How does a small helical protein hold on to a surface where oily and charged groups lie side by side? That is the problem posed by RsfS, the bacterial ribosomal silencing factor. Covering its hydrophobic side chains can pay, but stripping water from the charges beside them has a cost.

Our target's sequence is: MESRDLLKIAYKAIEDKKGENIKMIDISQISSIADYFIITEGGNINQIQAIADEVEEQLEKAGASPKHIEGYRNASWILLDYTDIVVHIFAKEDRKFYDLERIWADGIFLEKI

We begin with this 68-residue minibinder: MDEEAYEKAREKFREAKDVIFEAVNKGIMSLEEVKRKIREILREMEELGEEVDAPAKFLLRIELRRLR

A model of the two together, with the target as the first chain:
């Protein structure tokens, strides 16, 4: 399964759980670790965890399992590592603080899937 | 959980962001010096607790492999 297919599934799952301000960055030209980051935010711990649960469920149905999950319990920043893509789900204030888009600004930002 | 440790870890991540930003500007610092600084920052963050700011630590480990 291609990394772009994983990205599409993750995007849909985030939308279905009302994740906000979804950003996708093609980092394949600047990193060999992953092809894409997808970044979103939720309004509270329950929504942030629900977004992560939905992403994991939909990717599992497609045959993908995460290599690493970090931060699920605290839900300030949940990281789902699928090797070819990495999913970042933030609380709103933490998204501003960590500002991953600025760190990887030299990637290619995708407007739509 | 430990709010003080969490805030300290976030501050260390901000320091790492500054170091990474200087690495993009190659005229300031050697790659090996940048890597050394990030390894030190990561070590300090790890001392604050295994679960403290775990996604930030994970991401910095990825960055160390990216910097060549």
């Amino acid at each position: 399964m291609e990394s772009r297919d994983l990205l599409k599934i993750a995007y849909k799952a985030i939308e279905d759980k009302k994740g906000e301000n979804i950003k996708m960055i093609d980092i394949s030209q600047i990193s060999s670790i992953a092809d894409y980051f997808i970044i979103t935010e939720g309004g509270n711990i329950n929504q942030i965890q629900a977004i992560a649960d939905e992403v994991e469920e939909q990717l599992e149905k497609a045959g993908a399992s995460p290599k690493h999950i970090e931060g699920y319990r605290n839900a300030s920043w949940i990281l789902l590592d699928y090797t070819d893509i990495v999913v970042h789900i933030f609380a709103k204030e933490d998204r501003k603080f960590y500002d991953l888009e600025r760190i990887w600004a030299d990637g290619i930002f995708l407007e739509k899937i | 959980m430990d709010e003080e440790a969490y805030e300290k870890a976030r501050e260390k991540f901000r320091e790492a962001k500054d170091v990474i930003f200087e690495a993009v500007n190659k005229g300031i610092m050697s790659l090996e010096e940048v890597k050394r600084k990030i390894r030190e920052i990561l070590r300090e963050m790890e001392e604050l607790g295994e679960e403290v700011d775990a996604p930030a630590k994970f991401l910095l480990r990825i960055e160390l492999r990216r910097l060549r």

Every structure and binding change here is a computational prediction, not an observation. Each candidate is compared with its parent, the best design so far.

We open with binder replacements R10E, D18E, F21H and F58Y. In helix 1, R10 pairs with the target's D94 and touches F97, while D18 and F21 lack steady partners. In helix 3, F58 lies across target H68, E70, L79 and D81. With these changes, the target is predicted to find the binder a tighter partner, and this becomes the parent. The pose shifts, and E10 rests against target F97 and Y98 without the salt bridge. Y58 hydrogen-bonds to target D81, and H21 to D106. Those bonds may supply the gain, though we cannot separate the contributions.

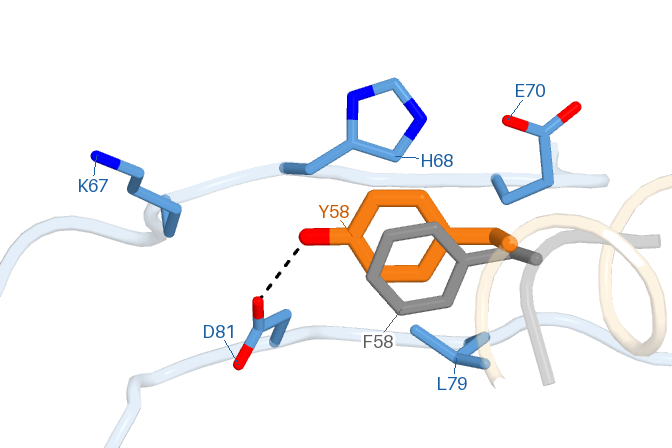
F58Y is shown with the old side chain gray, the new one orange, and target residues, including H68, L79 and D81, blue. Only one of the repeated predictions is pictured each time, with dashes for its possible hydrogen bonds; only those that persist from model to model count as bonds in the text.

Now take I62Q, in helix 3, where isoleucine touches target I33. This variant is computed to be affinity-lowering, so the parent stays. Glutamine hydrogen-bonds to target K67, but the I33 contact goes, as does binder R66's salt bridge to target D81. The new bond probably cannot repay those losses.

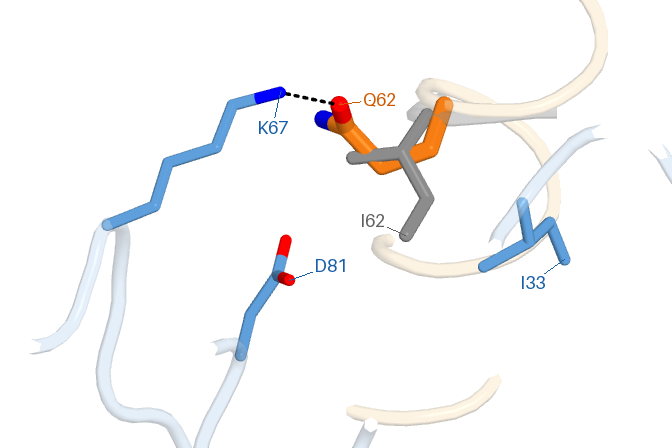
I62Q appears beside target I33, K67 and D81.

Next come Y6W, E7A, E63K and L67I. Binder Y6 grazes target F97 and Y98, E7 touches F97, E63 engages the target's S31–I33 loop, and L67's backbone bonds to S32. The variant shows much poorer predicted binding and is dropped. No reliable pose emerges, so contacts cannot explain why.

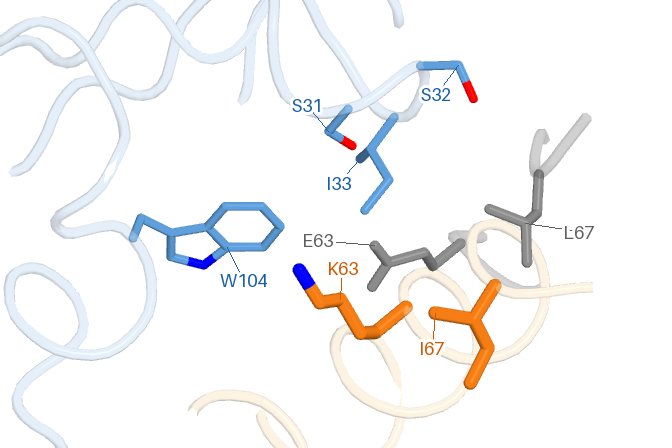
E63K and L67I are drawn with target S31, S32, I33 and W104.

Consider E10Y, P55L, L59A and E63A. Binder E10 touches target F97 and Y98, loop residue P55 and helix residue L59 both cover target W77 and L79, and E63 holds the target loop. Engineer these in, and we expect a far looser partner, so we keep the parent. The binder's placement becomes uncertain; trimming two contacting side chains while replacing a rigid proline may remove too much support.

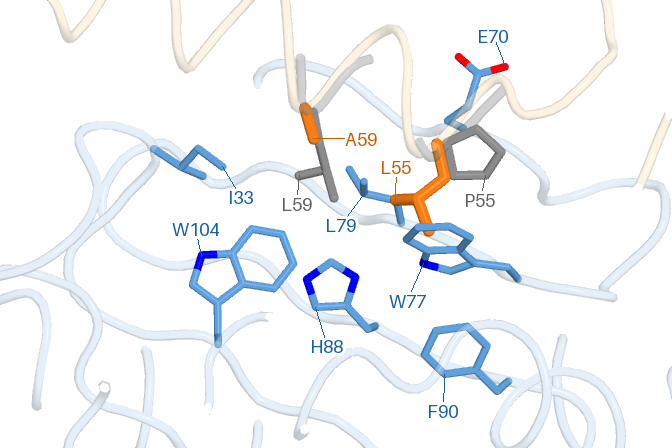
P55L and L59A are laid onto the parent's pose near target I33, E70, W77 and L79.

N25I changes a helix 1 asparagine that only brushes target D106. It is predicted to be roughly affinity-preserving and is not retained. Isoleucine reaches target I30, apparently to little net benefit.

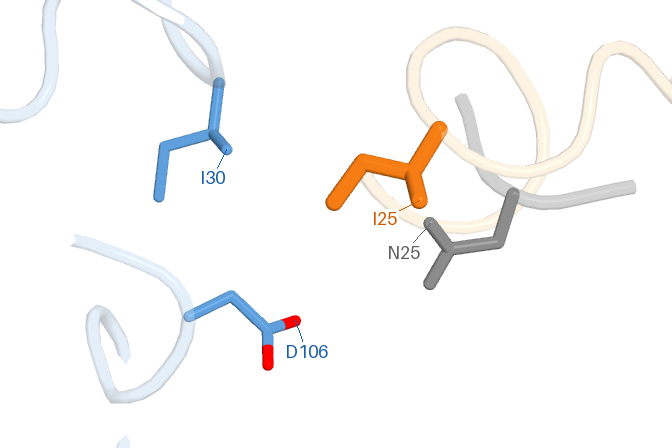
N25I is shown with target I30 and D106.

What about R14Y with A54F? Binder R14 bonds to the backbone of target F97 and touches I103, while loop residue A54 meets target E70. The variant shows much poorer modelled binding and is set aside. Yet Y14 bonds to target Y98's backbone and touches R102 and I103, and F54 covers target E70 and G71. These contacts do not explain the loss.

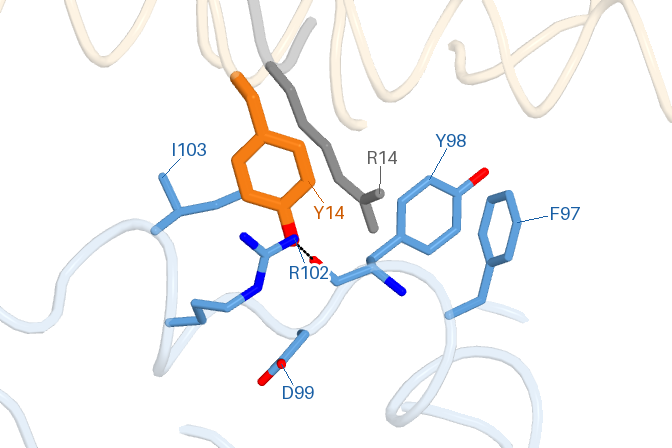
R14Y appears among target F97, Y98, R102 and I103.

Another candidate combines F13Y, H21F, Y58A and E63K. Binder F13 lies against target I103 and W104, while H21, Y58 and E63 bond to target D106, D81 and S31, respectively. The target should find this a far looser partner, by prediction, and the parent stands. In a shifted pose, Y13 bonds to target Y98's backbone, F21 meets R102 and K63 meets W104, but A58 scarcely reaches the target. Losing the tyrosine's ring and hydroxyl is one plausible cause.

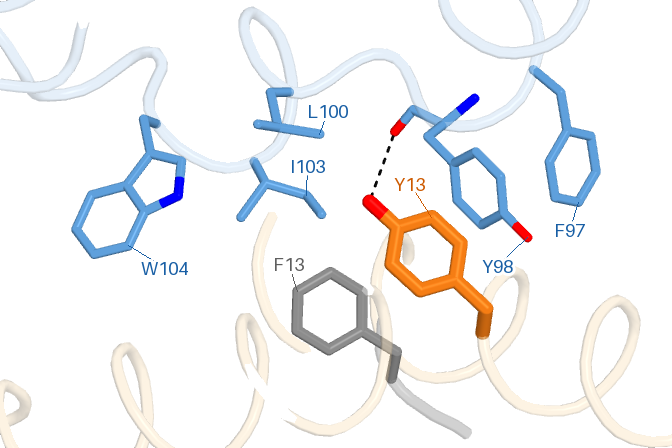
F13Y is drawn with target F97, Y98, I103 and W104.

Now we try E7R, K17L, L59F and E63V. Binder E7 touches target F97, and K17 touches I103 and W104. Binder L59 sits among target I33, W77, L79 and H88, with E63 bonded to the nearby loop. This variant is computed to be affinity-enhancing and becomes the parent. The pose shifts: L17 meets target L100 and I103, F59 meets F37, L79 and H88, and V63 touches I33. R7 has no steady partner, while binder E18 gains a salt bridge to target R102. Matching oily surfaces with uncharged side chains probably reduces the cost of shedding water.

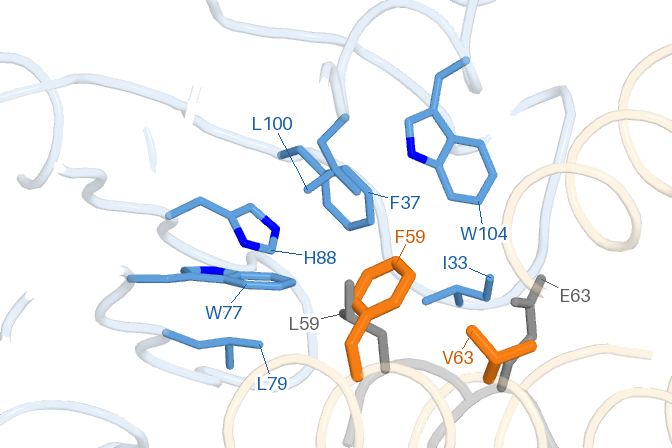
L59F and E63V appear with target I33, F37, W77, L79 and H88.

F13V and A56G both shrink binder side chains touching target W77; F13 also touches Y98. The variant shows better predicted binding, and we carry both forward. V13 keeps the Y98 contact and G56 just skims W77, while binder L17 now reaches Y98 and binder F59 reaches W77. Less bulk may let these neighbours settle in.

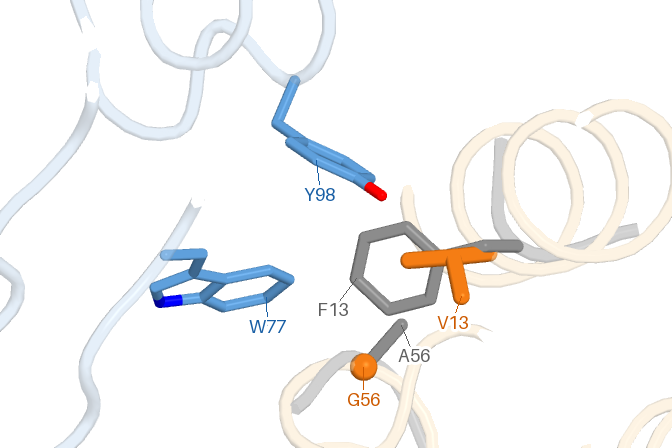
F13V and A56G are shown beside target W77 and Y98.

Take Y6W, L17Y, P55L and I62D. Binder Y6 bonds to target S76, and L17 nestles among Y98, L100 and I103. Binder P55 covers target E70, G71 and W77, while I62 grazes I33, D81 and V86. Together, the replacements make a far looser predicted partner, which we discard. There is no dependable pose, but crowding at position 17 or an acid near target D81 could contribute.

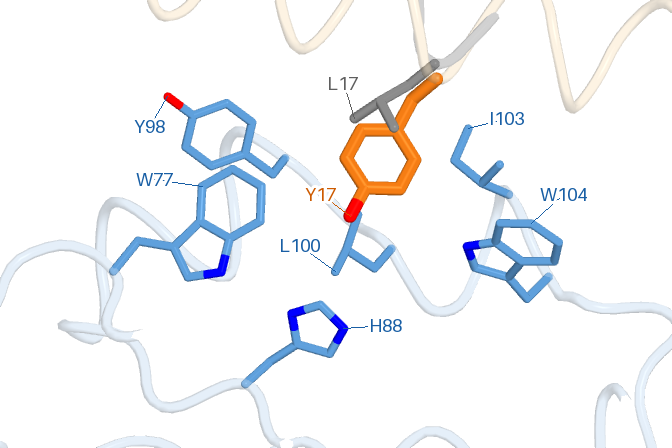
L17Y is laid onto the parent's pose among target Y98, L100, I103 and W104.

Next are E18I, P55G, Y58R and I62L. They alter the binder's salt bridge to target R102, its proline against W77, its hydrogen bond to D81 and its light contact with I33. The variant is modelled as strongly affinity-lowering and is left behind. Its pose is unresolved; a floppier loop and lost aromatic packing are possible reasons.

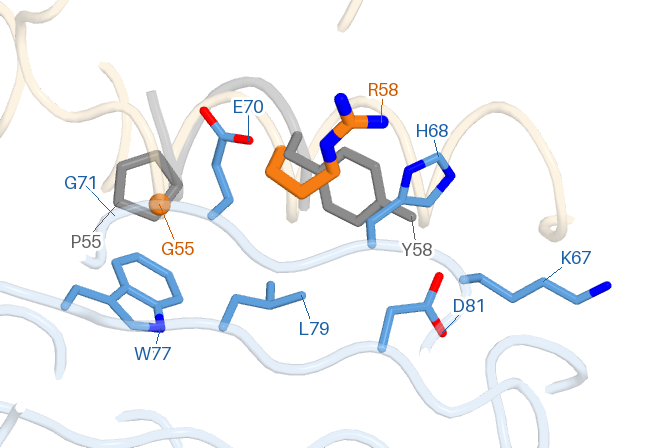
Y58R and P55G appear with target H68, E70, W77, L79 and D81.

I20V shortens a helix 1 side chain resting on target W104. The variant shows essentially unchanged predicted binding, so isoleucine stays. Valine touches both target I103 and W104, suggesting the extra carbon is dispensable.

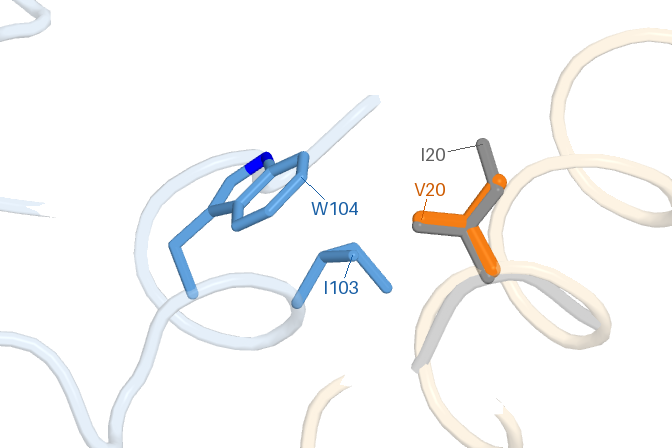
I20V is drawn beside target I103 and W104.

We return to I62Q, in a parent whose isoleucine only brushes target I33, D81 and V86. With it, the target is predicted to find a tighter partner, and we keep it. Glutamine itself hardly contacts target K67 and D81. Elsewhere, the binder's loop trades contacts, gaining backbone hydrogen bonds from D53 to target N74 and from G56 to E70. Perhaps isoleucine now has little packing to lose, unlike before, and the rearrangement tips the balance.

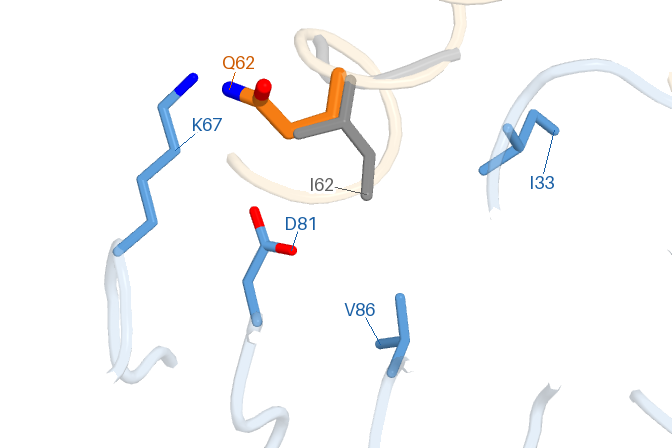
I62Q is shown with target I33, K67, D81 and V86.

I38L changes a helix 2 residue with no steady target contact. It is computed to be about affinity-preserving and is not adopted. Leucine finds no partner either, which probably explains the indifference.

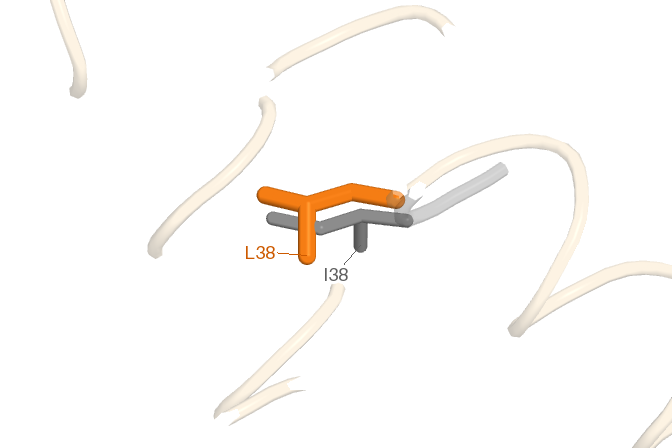
I38L is shown with no target residue close enough to draw.

Now consider L17E, K57Q, V63M and R66M. Binder L17 touches target Y98, L100, I103 and W104, K57's backbone bonds to E70, and V63 meets I33. Binder R66 bonds to the target loop and pairs with D81. The variant shows much poorer predicted binding, so the parent remains. Q57 keeps its backbone bond and M63 adds target W104, but E17 loses L100 and W104, and M66 loses arginine's polar links. A charge on oily surface and a missing salt bridge are both plausible costs.

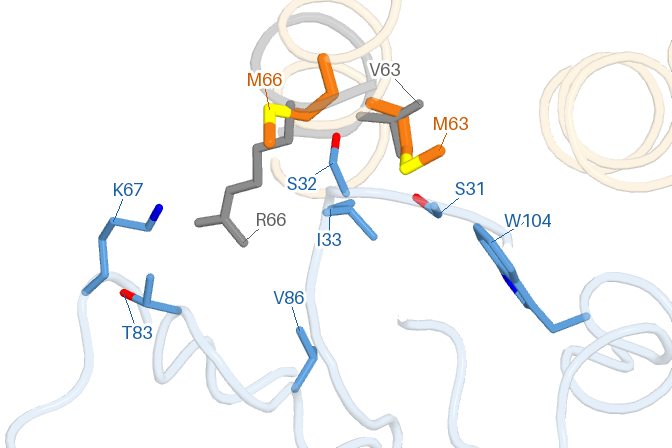
R66M and V63M appear with target S32, I33, K67 and W104.

Take E10D, V24A, N25I and Y58W. Binder E10 touches target F97 near D94, V24 skims I30, S31 and W104, and N25 bonds to the backbones of I103 and D106. Binder Y58 covers the target's strands and bonds to D81. Build these in, and the prediction is a far looser partner, which we decline. No trustworthy pose results, though tryptophan may fit poorly where tyrosine supplies a hydroxyl.

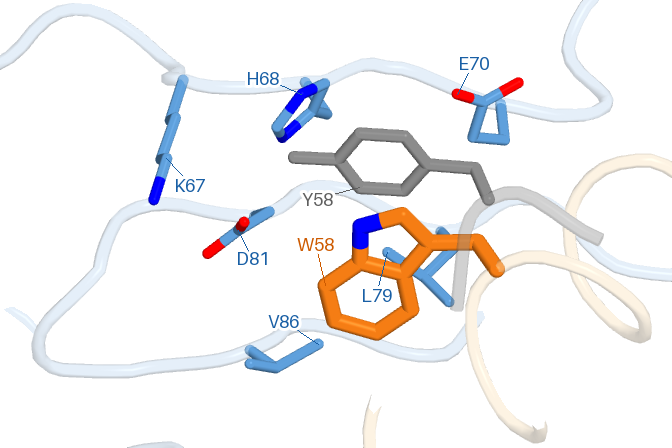
Y58W is drawn with target H68, E70, L79 and D81.

The best design overall, predicted to bind far better than the start, carries E7R, R10E, F13V, K17L, D18E, F21H, A56G, F58Y, L59F, I62Q and E63V.

Its sequence is: MDEEAYRKAEEKVREALEVIHEAVNKGIMSLEEVKRKIREILREMEELGEEVDAPGKYFLRQVLRRLR

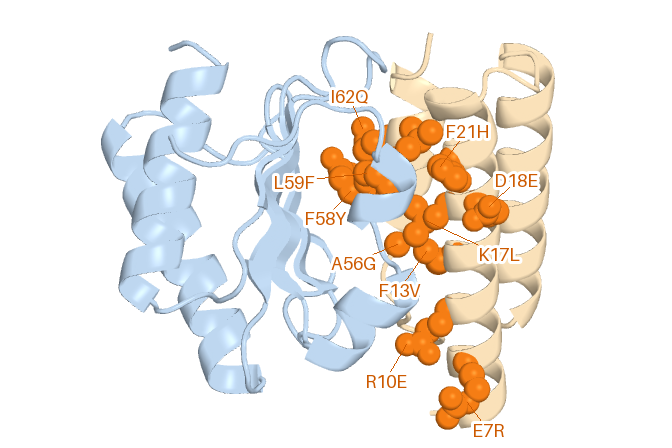
The whole complex shows the target in pale blue, the binder in pale orange, and side chains changed from the start as orange spheres.

So what does this target want? The predictions favor a hydrophobic centre: binder leucine 17 against target Y98, L100, I103 and W104, phenylalanine 59 against F37, W77, L79 and H88, and valine 63 against I33, with small residues at binder positions 13 and 56. Around it they favor matched polar groups: binder Y58 and R66 at target D81, binder E18 at target R102, and the backbone following binder P55 at target E70. Glutamine at binder position 62 helps only in the setting where isoleucine has little contact left.

They discourage replacing binder P55 or Y58, putting glutamate or tyrosine at 17, or putting lysine at 63. Those warnings, like most of the gains, come from combined replacements, so we cannot assign them to any one side chain.